Mutating a minibinder against a Mycobacteriaceae cupin

The target was a cupin type-2 domain-containing protein from Mycobacteriaceae.

Target sequence: MNTEHRPSDSTDKLPPEVAEAFASVIRFRDIRPAWQQGGGGDNARHIPLYKYTDKADSDFAGGTPARLESKEIRLTTGVLAPGEGARFHSHTTEELMFVASGSWIVFFDEEEKYKVHLEPMDAILVPANLKRGWRNVGQTIGCFLNISSVHDEMAVASCAVGAEDS

Starting binder sequence: MSVKLEGLEKEVYAIRFKRSGLTHIFVYADYQGKERLFHFEKKDDEITFLGVSGNVKVDDETVELLKEYIREQYKEGKILELEIED

This is the structural model for those sequences.
Amino acid sequence: MNTEHRPSDSTDKLPPEVAEAFASVIRFRDIRPAWQQGGGGDNARHIPLYKYTDKADSDFAGGTPARLESKEIRLTTGVLAPGEGARFHSHTTEELMFVASGSWIVFFDEEEKYKVHLEPMDAILVPANLKRGWRNVGQTIGCFLNISSVHDEMAVASCAVGAEDS
Amino acid sequence: MSVKLEGLEKEVYAIRFKRSGLTHIFVYADYQGKERLFHFEKKDDEITFLGVSGNVKVDDETVELLKEYIREQYKEGKILELEIED
């Protein structure tokens, strides 16, 4: 149990596929946080992100290396204080957002008139190129997961206005 | 290069990993005319600077002032902290 991650003491004793599987474990406490601009233009507050997986040489989230390289899957989590989130932006591929804790909105206009509330265990699969933002609307630090392609690209929409597409 | 911490109207919050005793600390502070997110790691009583948004260089004096700010916020009970059962 506590020692299931001790393969370094017994090199070459594990079947290769088991050794690969053990090396594939990602522990939250081992991830050095990255950060990215949370949307909303030049003055938008940066938010911390935990990069579990991403492609090599990615410039996503400031280019901080992910804990484990993946050829296909980008997994990040946001662990954010009340009121924090991402302002209007879009992604070139689908993004699955899953709420692990806290209370969140995903909104589809700058004034947050059109929005959905997500509670723990809820998710939303946001279509490619759909403009959105999201925000922790609870009273505690909240956590969500973002899952997407490593080939995804983010476009930040204009801040403060429901203006033209960016 | 030094930054002034006067007028530091900032939020600090933390994620504590219960069994390991490791804490990730996030501090927003103005630095060189722009709000930045500073990341520190705390283990026992030691606070280590790990980085800042935008990857700008931060002078040692500013780092030490931010560490003292963090210590003061803990003493005053002003840090919103999420504890993780790890």
């Amino acid at each position: 149990m506590n020692t299931e991650h001790r393969p370094s003491d017994s090199t070459d004793k594990l079947p290769p596929e088991v050794a690969e599987a053990f090396a594939s474990v990602i522990r939250f406490r081992d991830i050095r946080p990255a950060w990215q601009q949370g949307g909303g233009g030049d003055n938008a507050r940066h938010i911390p992100l935990y990069k579990y997986t991403d492609k090599a040489d990615s410039d996503f989230a400031g280019g901080t290396p992910a804990r484990l390289e993946s050829k296909e899957i980008r997994l990040t989590t946001g662990v954010l204080a009340p009121g924090e989130g991402a302002r209007f932006h879009s992604h070139t591929t689908e993004e699955l957002m899953f709420v692990a804790s806290g209370s969140w909105i995903v909104f589809f206009d700058e004034e947050e008139k059109y929005k959905v509330h997500l509670e723990p265990m809820d998710a939303i699969l946001v279509p490619a190129n759909l403009k959105r933002g999201w925000r922790n609307v609870g009273q505690t630090i909240g956590c969500f997961l973002n899952i997407s392609s490593v080939h995804d690209e983010m476009a930040v929409a204009s801040c403060a206005v429901g203006a033209e597409d960016s | 290069m030094s930054v002034k911490l006067e007028g530091l109207e900032k939020e600090v919050y933390a994620i504590r990993f219960k069994r390991s005793g490791l804490t990730h600390i996030f501090v927003y502070a103005d630095y060189q005319g722009k709000e930045r997110l500073f990341h520190f790691e705390k283990k026992d009583d030691e606070i280590t600077f790990l980085g800042v948004s935008g990857n700008v260089k931060v002078d040692d004096e500013t780092v030490e002032l931010l560490k003292e700010y963090i210590r003061e916020q803990y003493k005053e009970g002003k840090i919103l902290e999420l504890e993780i059962e790890d």

All structures and all changes in binding described here came from computation, and none was measured in an experiment.

1. I15Q made the modelled interaction much weaker than in the starting design, which served as the baseline. On the binder's first strand, I15 had rested against target Y50 and V79. With glutamine there, the binder could not be placed reliably on the target. The likely problem was a polar amide on a hydrophobic patch, where it would shed water without finding good hydrogen-bond partners.

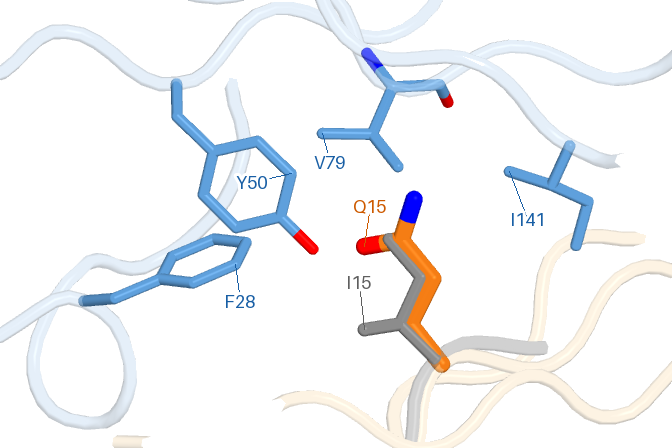
I15Q laid onto the earlier design's pose, with the old side chain in gray, the new one in orange, and target F28, Y50, V79 and I141 in blue. The close-ups each come from a single predicted structure, whose polar contacts are dashed; the discussion ignores those that don't recur across predictions.

2. With F17Y, the predicted interaction also became much weaker. Binder F17, further along the first strand, had lain against target F28 and R29 in a helix, and the mutant had no dependable binding position. Tyrosine differs only by a hydroxyl, so the site may have lacked either room or a polar partner at the tip of the ring.

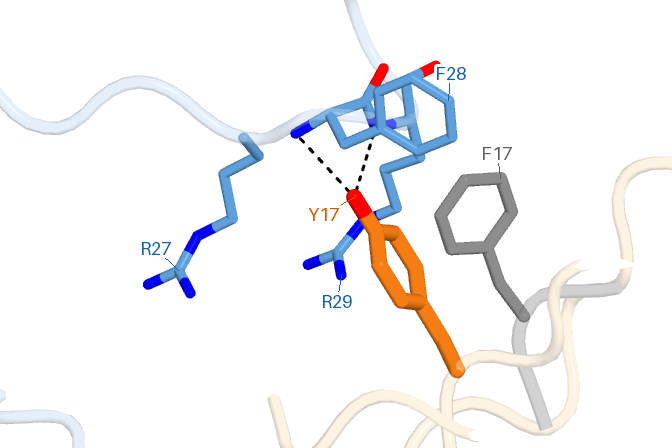
F17Y beside target R27, F28 and R29.

3. Y28P weakened the modelled interaction sharply. From the second strand, binder Y28 had contacted target R45 and H46 and hydrogen-bonded to the H46 backbone. No trustworthy arrangement of the complex emerged with proline. It lacks both the aromatic ring and the hydroxyl, and having no backbone NH, it may also have disrupted the binder's sheet.

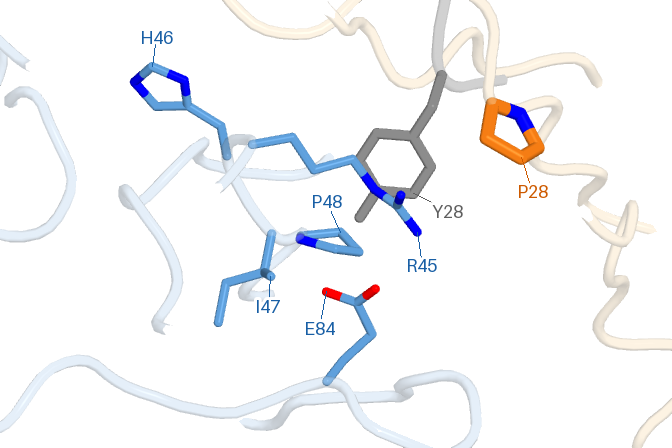
Y28P with target R45, H46, I47, P48 and E84.

4. L80E left the computed interaction about the same, and the baseline stayed. Binder L80, on the fifth strand, had leaned on target P82 and I141. Glutamate gave up P82 but stayed against I141 and hydrogen-bonded to its backbone. Elsewhere, binder I15 gained target F28, while binder Y13 lost the target's own L80. These gains and losses plausibly cancelled.

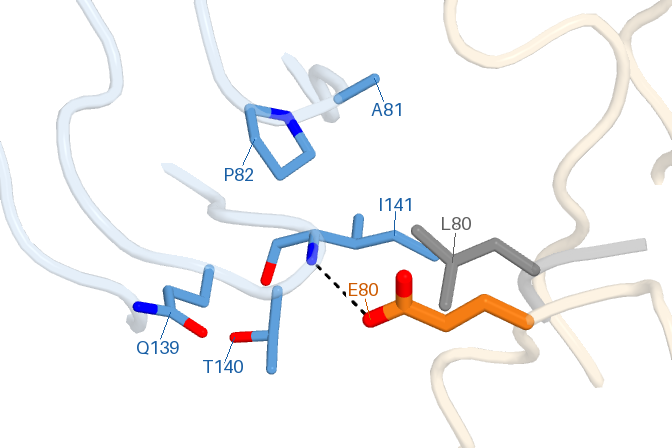
Binder L80E near target A81, P82, Q139, T140 and I141.

5. F49Y made no real difference to the modelled interaction and was not kept. Neither ring at this fourth-strand position held a lasting contact with the target, which probably left the added hydroxyl with nothing to contribute. Binder I15 again picked up target F28, without evident benefit.

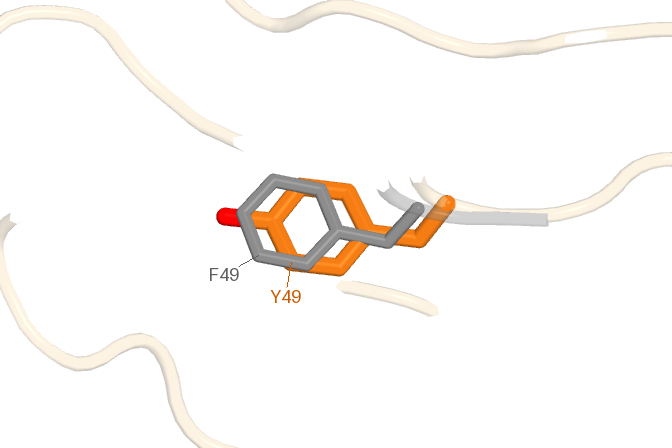
F49Y, with no target residue close enough to be drawn.

6. After E81M, the predicted interaction was essentially unchanged, so the baseline stood. Both glutamate and methionine, on the binder's fifth strand, only grazed target I141. Swapping a charge for a hydrophobic side chain presumably offered little where so little surface was buried.

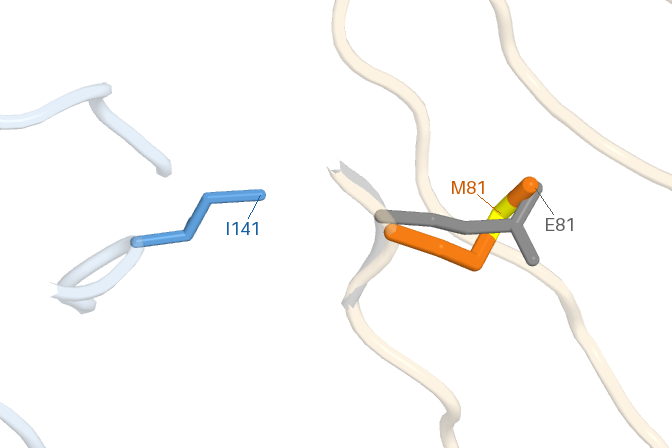
E81M next to target I141.

7. The modelled interaction got weaker with F17V. Valine still reached target F28 and R29, as the binder's phenylalanine had, but a short branched side chain probably covered them less fully. Binder F26 also lost target Y50, and neither an I15 contact with target F28 nor a new salt bridge from binder E41 to target R32 compensated. Together with F17Y, this suggested a site suited to a large, wholly nonpolar ring.

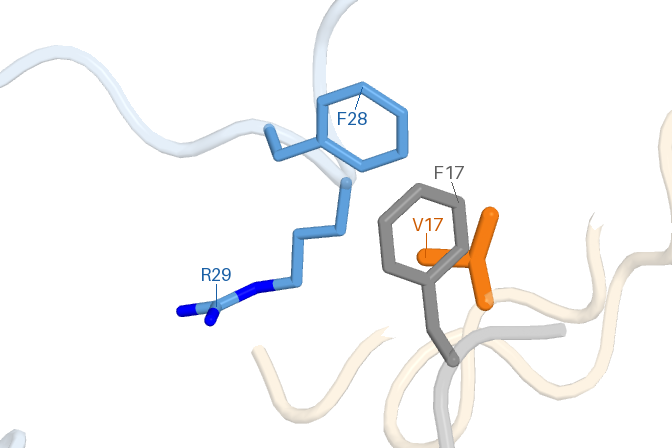
F17V against target F28 and R29.

8. L80K produced a computed interaction about as strong as the baseline's and was set aside. Where the binder's leucine had sat against target P82 and I141, lysine merely brushed those residues and Q139, while binder I15 gained target F28. Since either charge was tolerated in place of leucine, this position probably lay at the solvent-exposed rim of the interface.

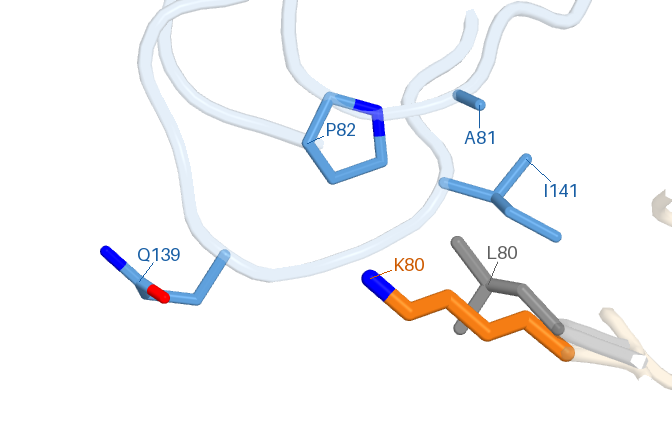
Binder L80K near target A81, P82, Q139 and I141.

9. H24W gave a weaker modelled interaction. On the second strand, binder H24 had touched target P33 and Y50 and hydrogen-bonded to Y50. Tryptophan lay against target R29 and Y50 without that bond. Binder I15 and F26 both lost target Y50, and binder Y13 lost target L80, although new contacts formed with target F28, W35 and E84. The bulkier ring seemed to disturb the fit around Y50 by more than those additions repaid.

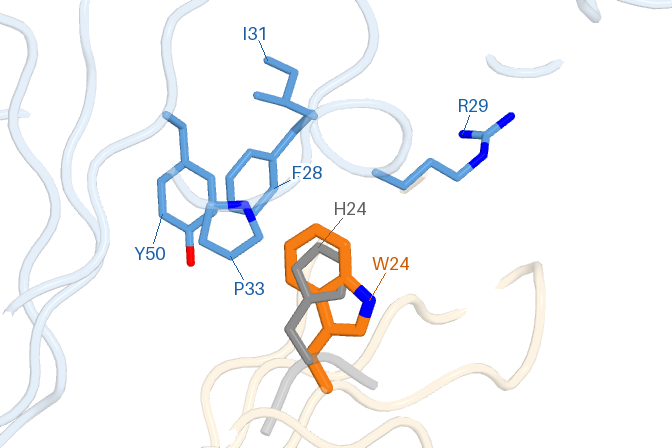
H24W among target F28, R29, I31, P33 and Y50.

10. G51S made the modelled interaction stronger, and this design became the baseline. Glycine on the binder's fourth strand had only skimmed target R32, whereas serine hydrogen-bonded to target W35. Binder Y28 also gained contact and a hydrogen bond with target E84, and binder I15 reached target F28. In exchange, binder E11 lost its salt bridge to target R45, and binder H24 and F26 lost target P33 and Y50, respectively. The bond to W35 was a plausible source of the gain, though replacing a flexible glycine may also have steadied the strand.

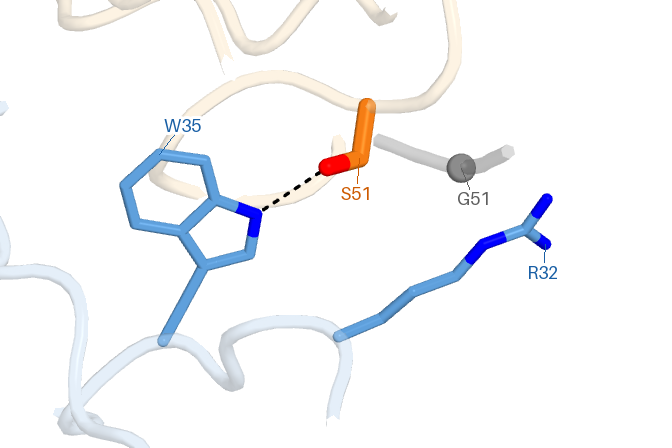
G51S with target R32 and W35.

11. F49Y, now on the G51S baseline, left the predicted interaction much as it was and was dropped. As before, neither phenylalanine nor tyrosine engaged the target consistently. The nearby serine had apparently not drawn binder position 49 into the interface.

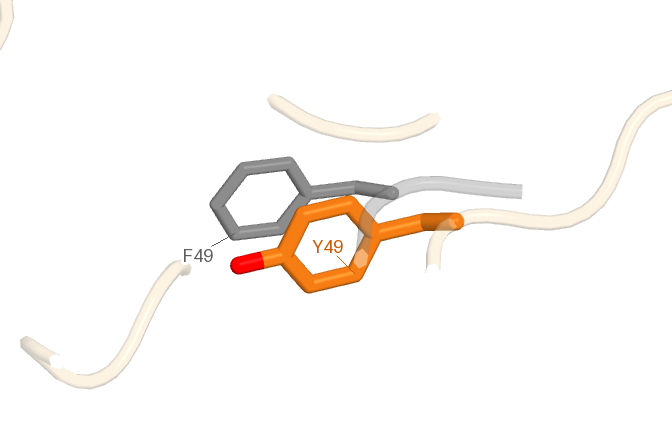
F49Y in the G51S design, with no target residue near enough to show.

12. With H39Y, the modelled interaction grew stronger, making G51S+H39Y the baseline. Histidine on the binder's third strand had been resting against target P33 and W35, and tyrosine kept the same partners, so the contacts alone did not explain the gain. One possibility was that the larger ring covered proline and tryptophan better, as both pair well with aromatic faces.

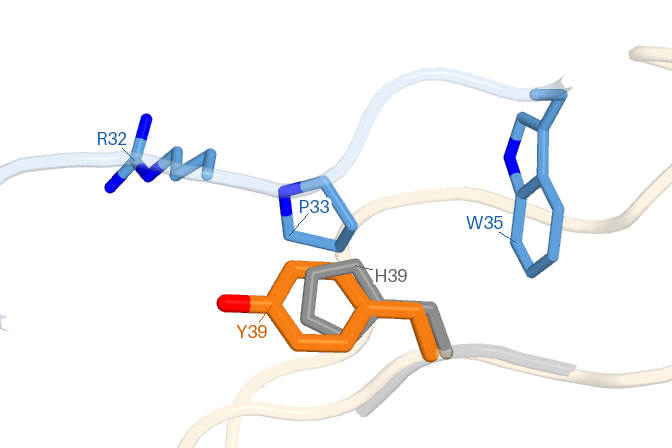
H39Y beside target R32, P33 and W35.

13. Y13W weakened the computed interaction. On the first strand, binder Y13 had hydrogen-bonded to the backbone of target V79 while nestling against target L80, A81 and I141. Tryptophan retained A81 and I141 but lost L80 and the hydrogen bond. Tyrosine's hydroxyl probably reached a backbone group that the differently placed indole NH could not.

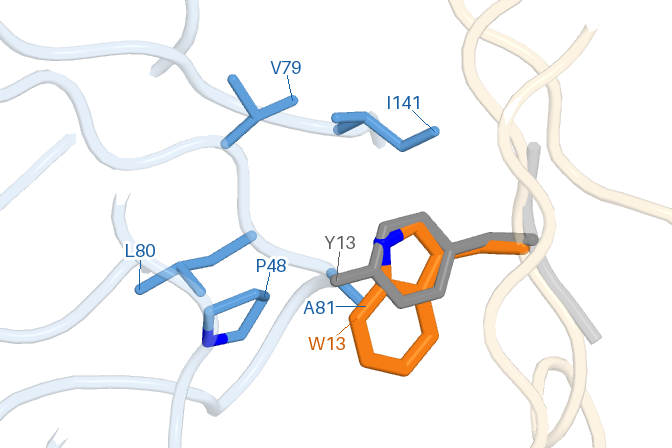
Y13W with target P48, V79, L80, A81 and I141.

14. E41N led to a much weaker modelled interaction. In the baseline, E41 on the binder's third strand formed a salt bridge with target R32, but the shorter, neutral asparagine found no stable partner. Binder S51 also lost its hydrogen bond to target W35, and binder Y28 switched from target E84 back to the H46 backbone. Renewed contacts with target Y50 and I47 did not make up for this. The charge pair may therefore have helped hold the wider interface in position.

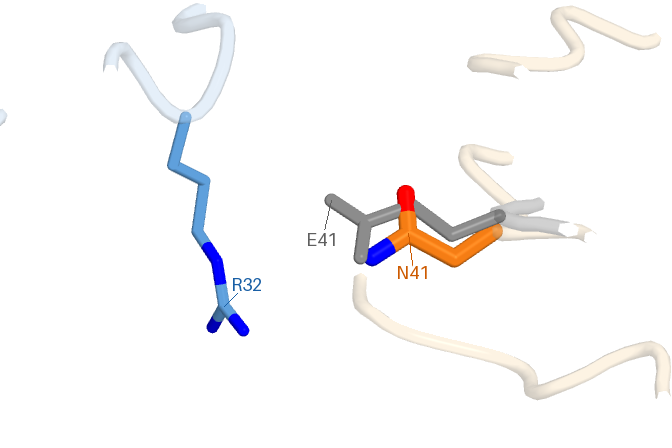
E41N next to target R32.

15. The predicted interaction became weaker with Y28R, and the baseline stayed. Binder Y28 had lain against target R45 and E84 and hydrogen-bonded to E84. Arginine made a salt bridge with E84 but lost the contact with R45, whose positive charge may have repelled it. As with proline, removing the tyrosine ring appeared costly, even with a charge pair offered in return.

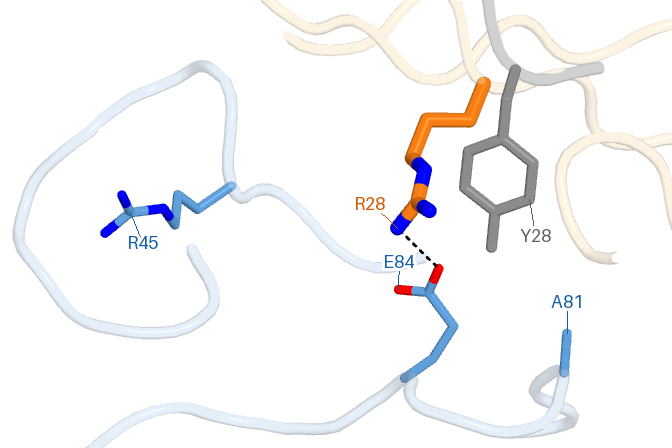
Y28R near target R45, A81 and E84.

The best design overall was G51S+H39Y. Its modelled interaction was much stronger than that of the starting binder, and its interface was predicted with confidence.

Final binder sequence: MSVKLEGLEKEVYAIRFKRSGLTHIFVYADYQGKERLFYFEKKDDEITFLSVSGNVKVDDETVELLKEYIREQYKEGKILELEIED

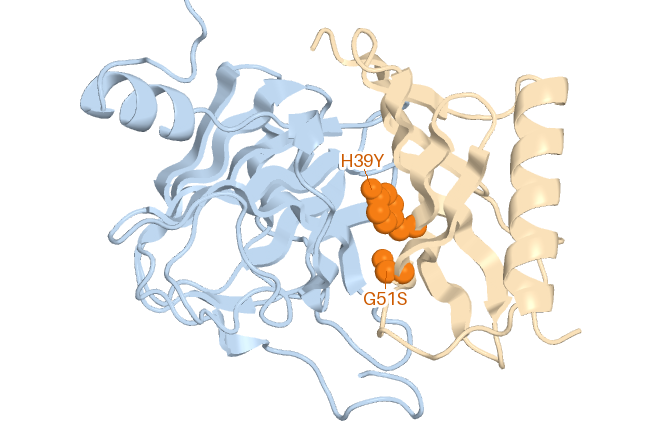
The whole final complex, with the target in pale blue, the binder in pale orange, and the side chains changed by G51S+H39Y as orange spheres.

For this target, the predictions favored a sheet with a hydrophobic and aromatic face, supported by well-placed polar groups. Binder position 15 suited a nonpolar side chain such as isoleucine against target F28, Y50 and V79, and position 17 suited phenylalanine against target F28 and R29. Tyrosine was preferred at binder position 13 for the target V79 backbone, at 28 for target R45 and E84, and at 39 for target P33 and W35. Binder F26 and L37 also covered target W35 and P48, though neither was mutated. The favored polar pairings were binder H24 with target Y50, binder S51 with target W35, and an acidic residue at binder position 41 with target R32.

The predictions argued against a polar side chain at binder position 15, a hydroxyl or a smaller side chain at 17, tryptophan at 13 or 24, proline or arginine at 28, and loss of the charge at 41. Binder positions 49, 80 and 81 tolerated the mutations tried, but offered no gain in predicted binding.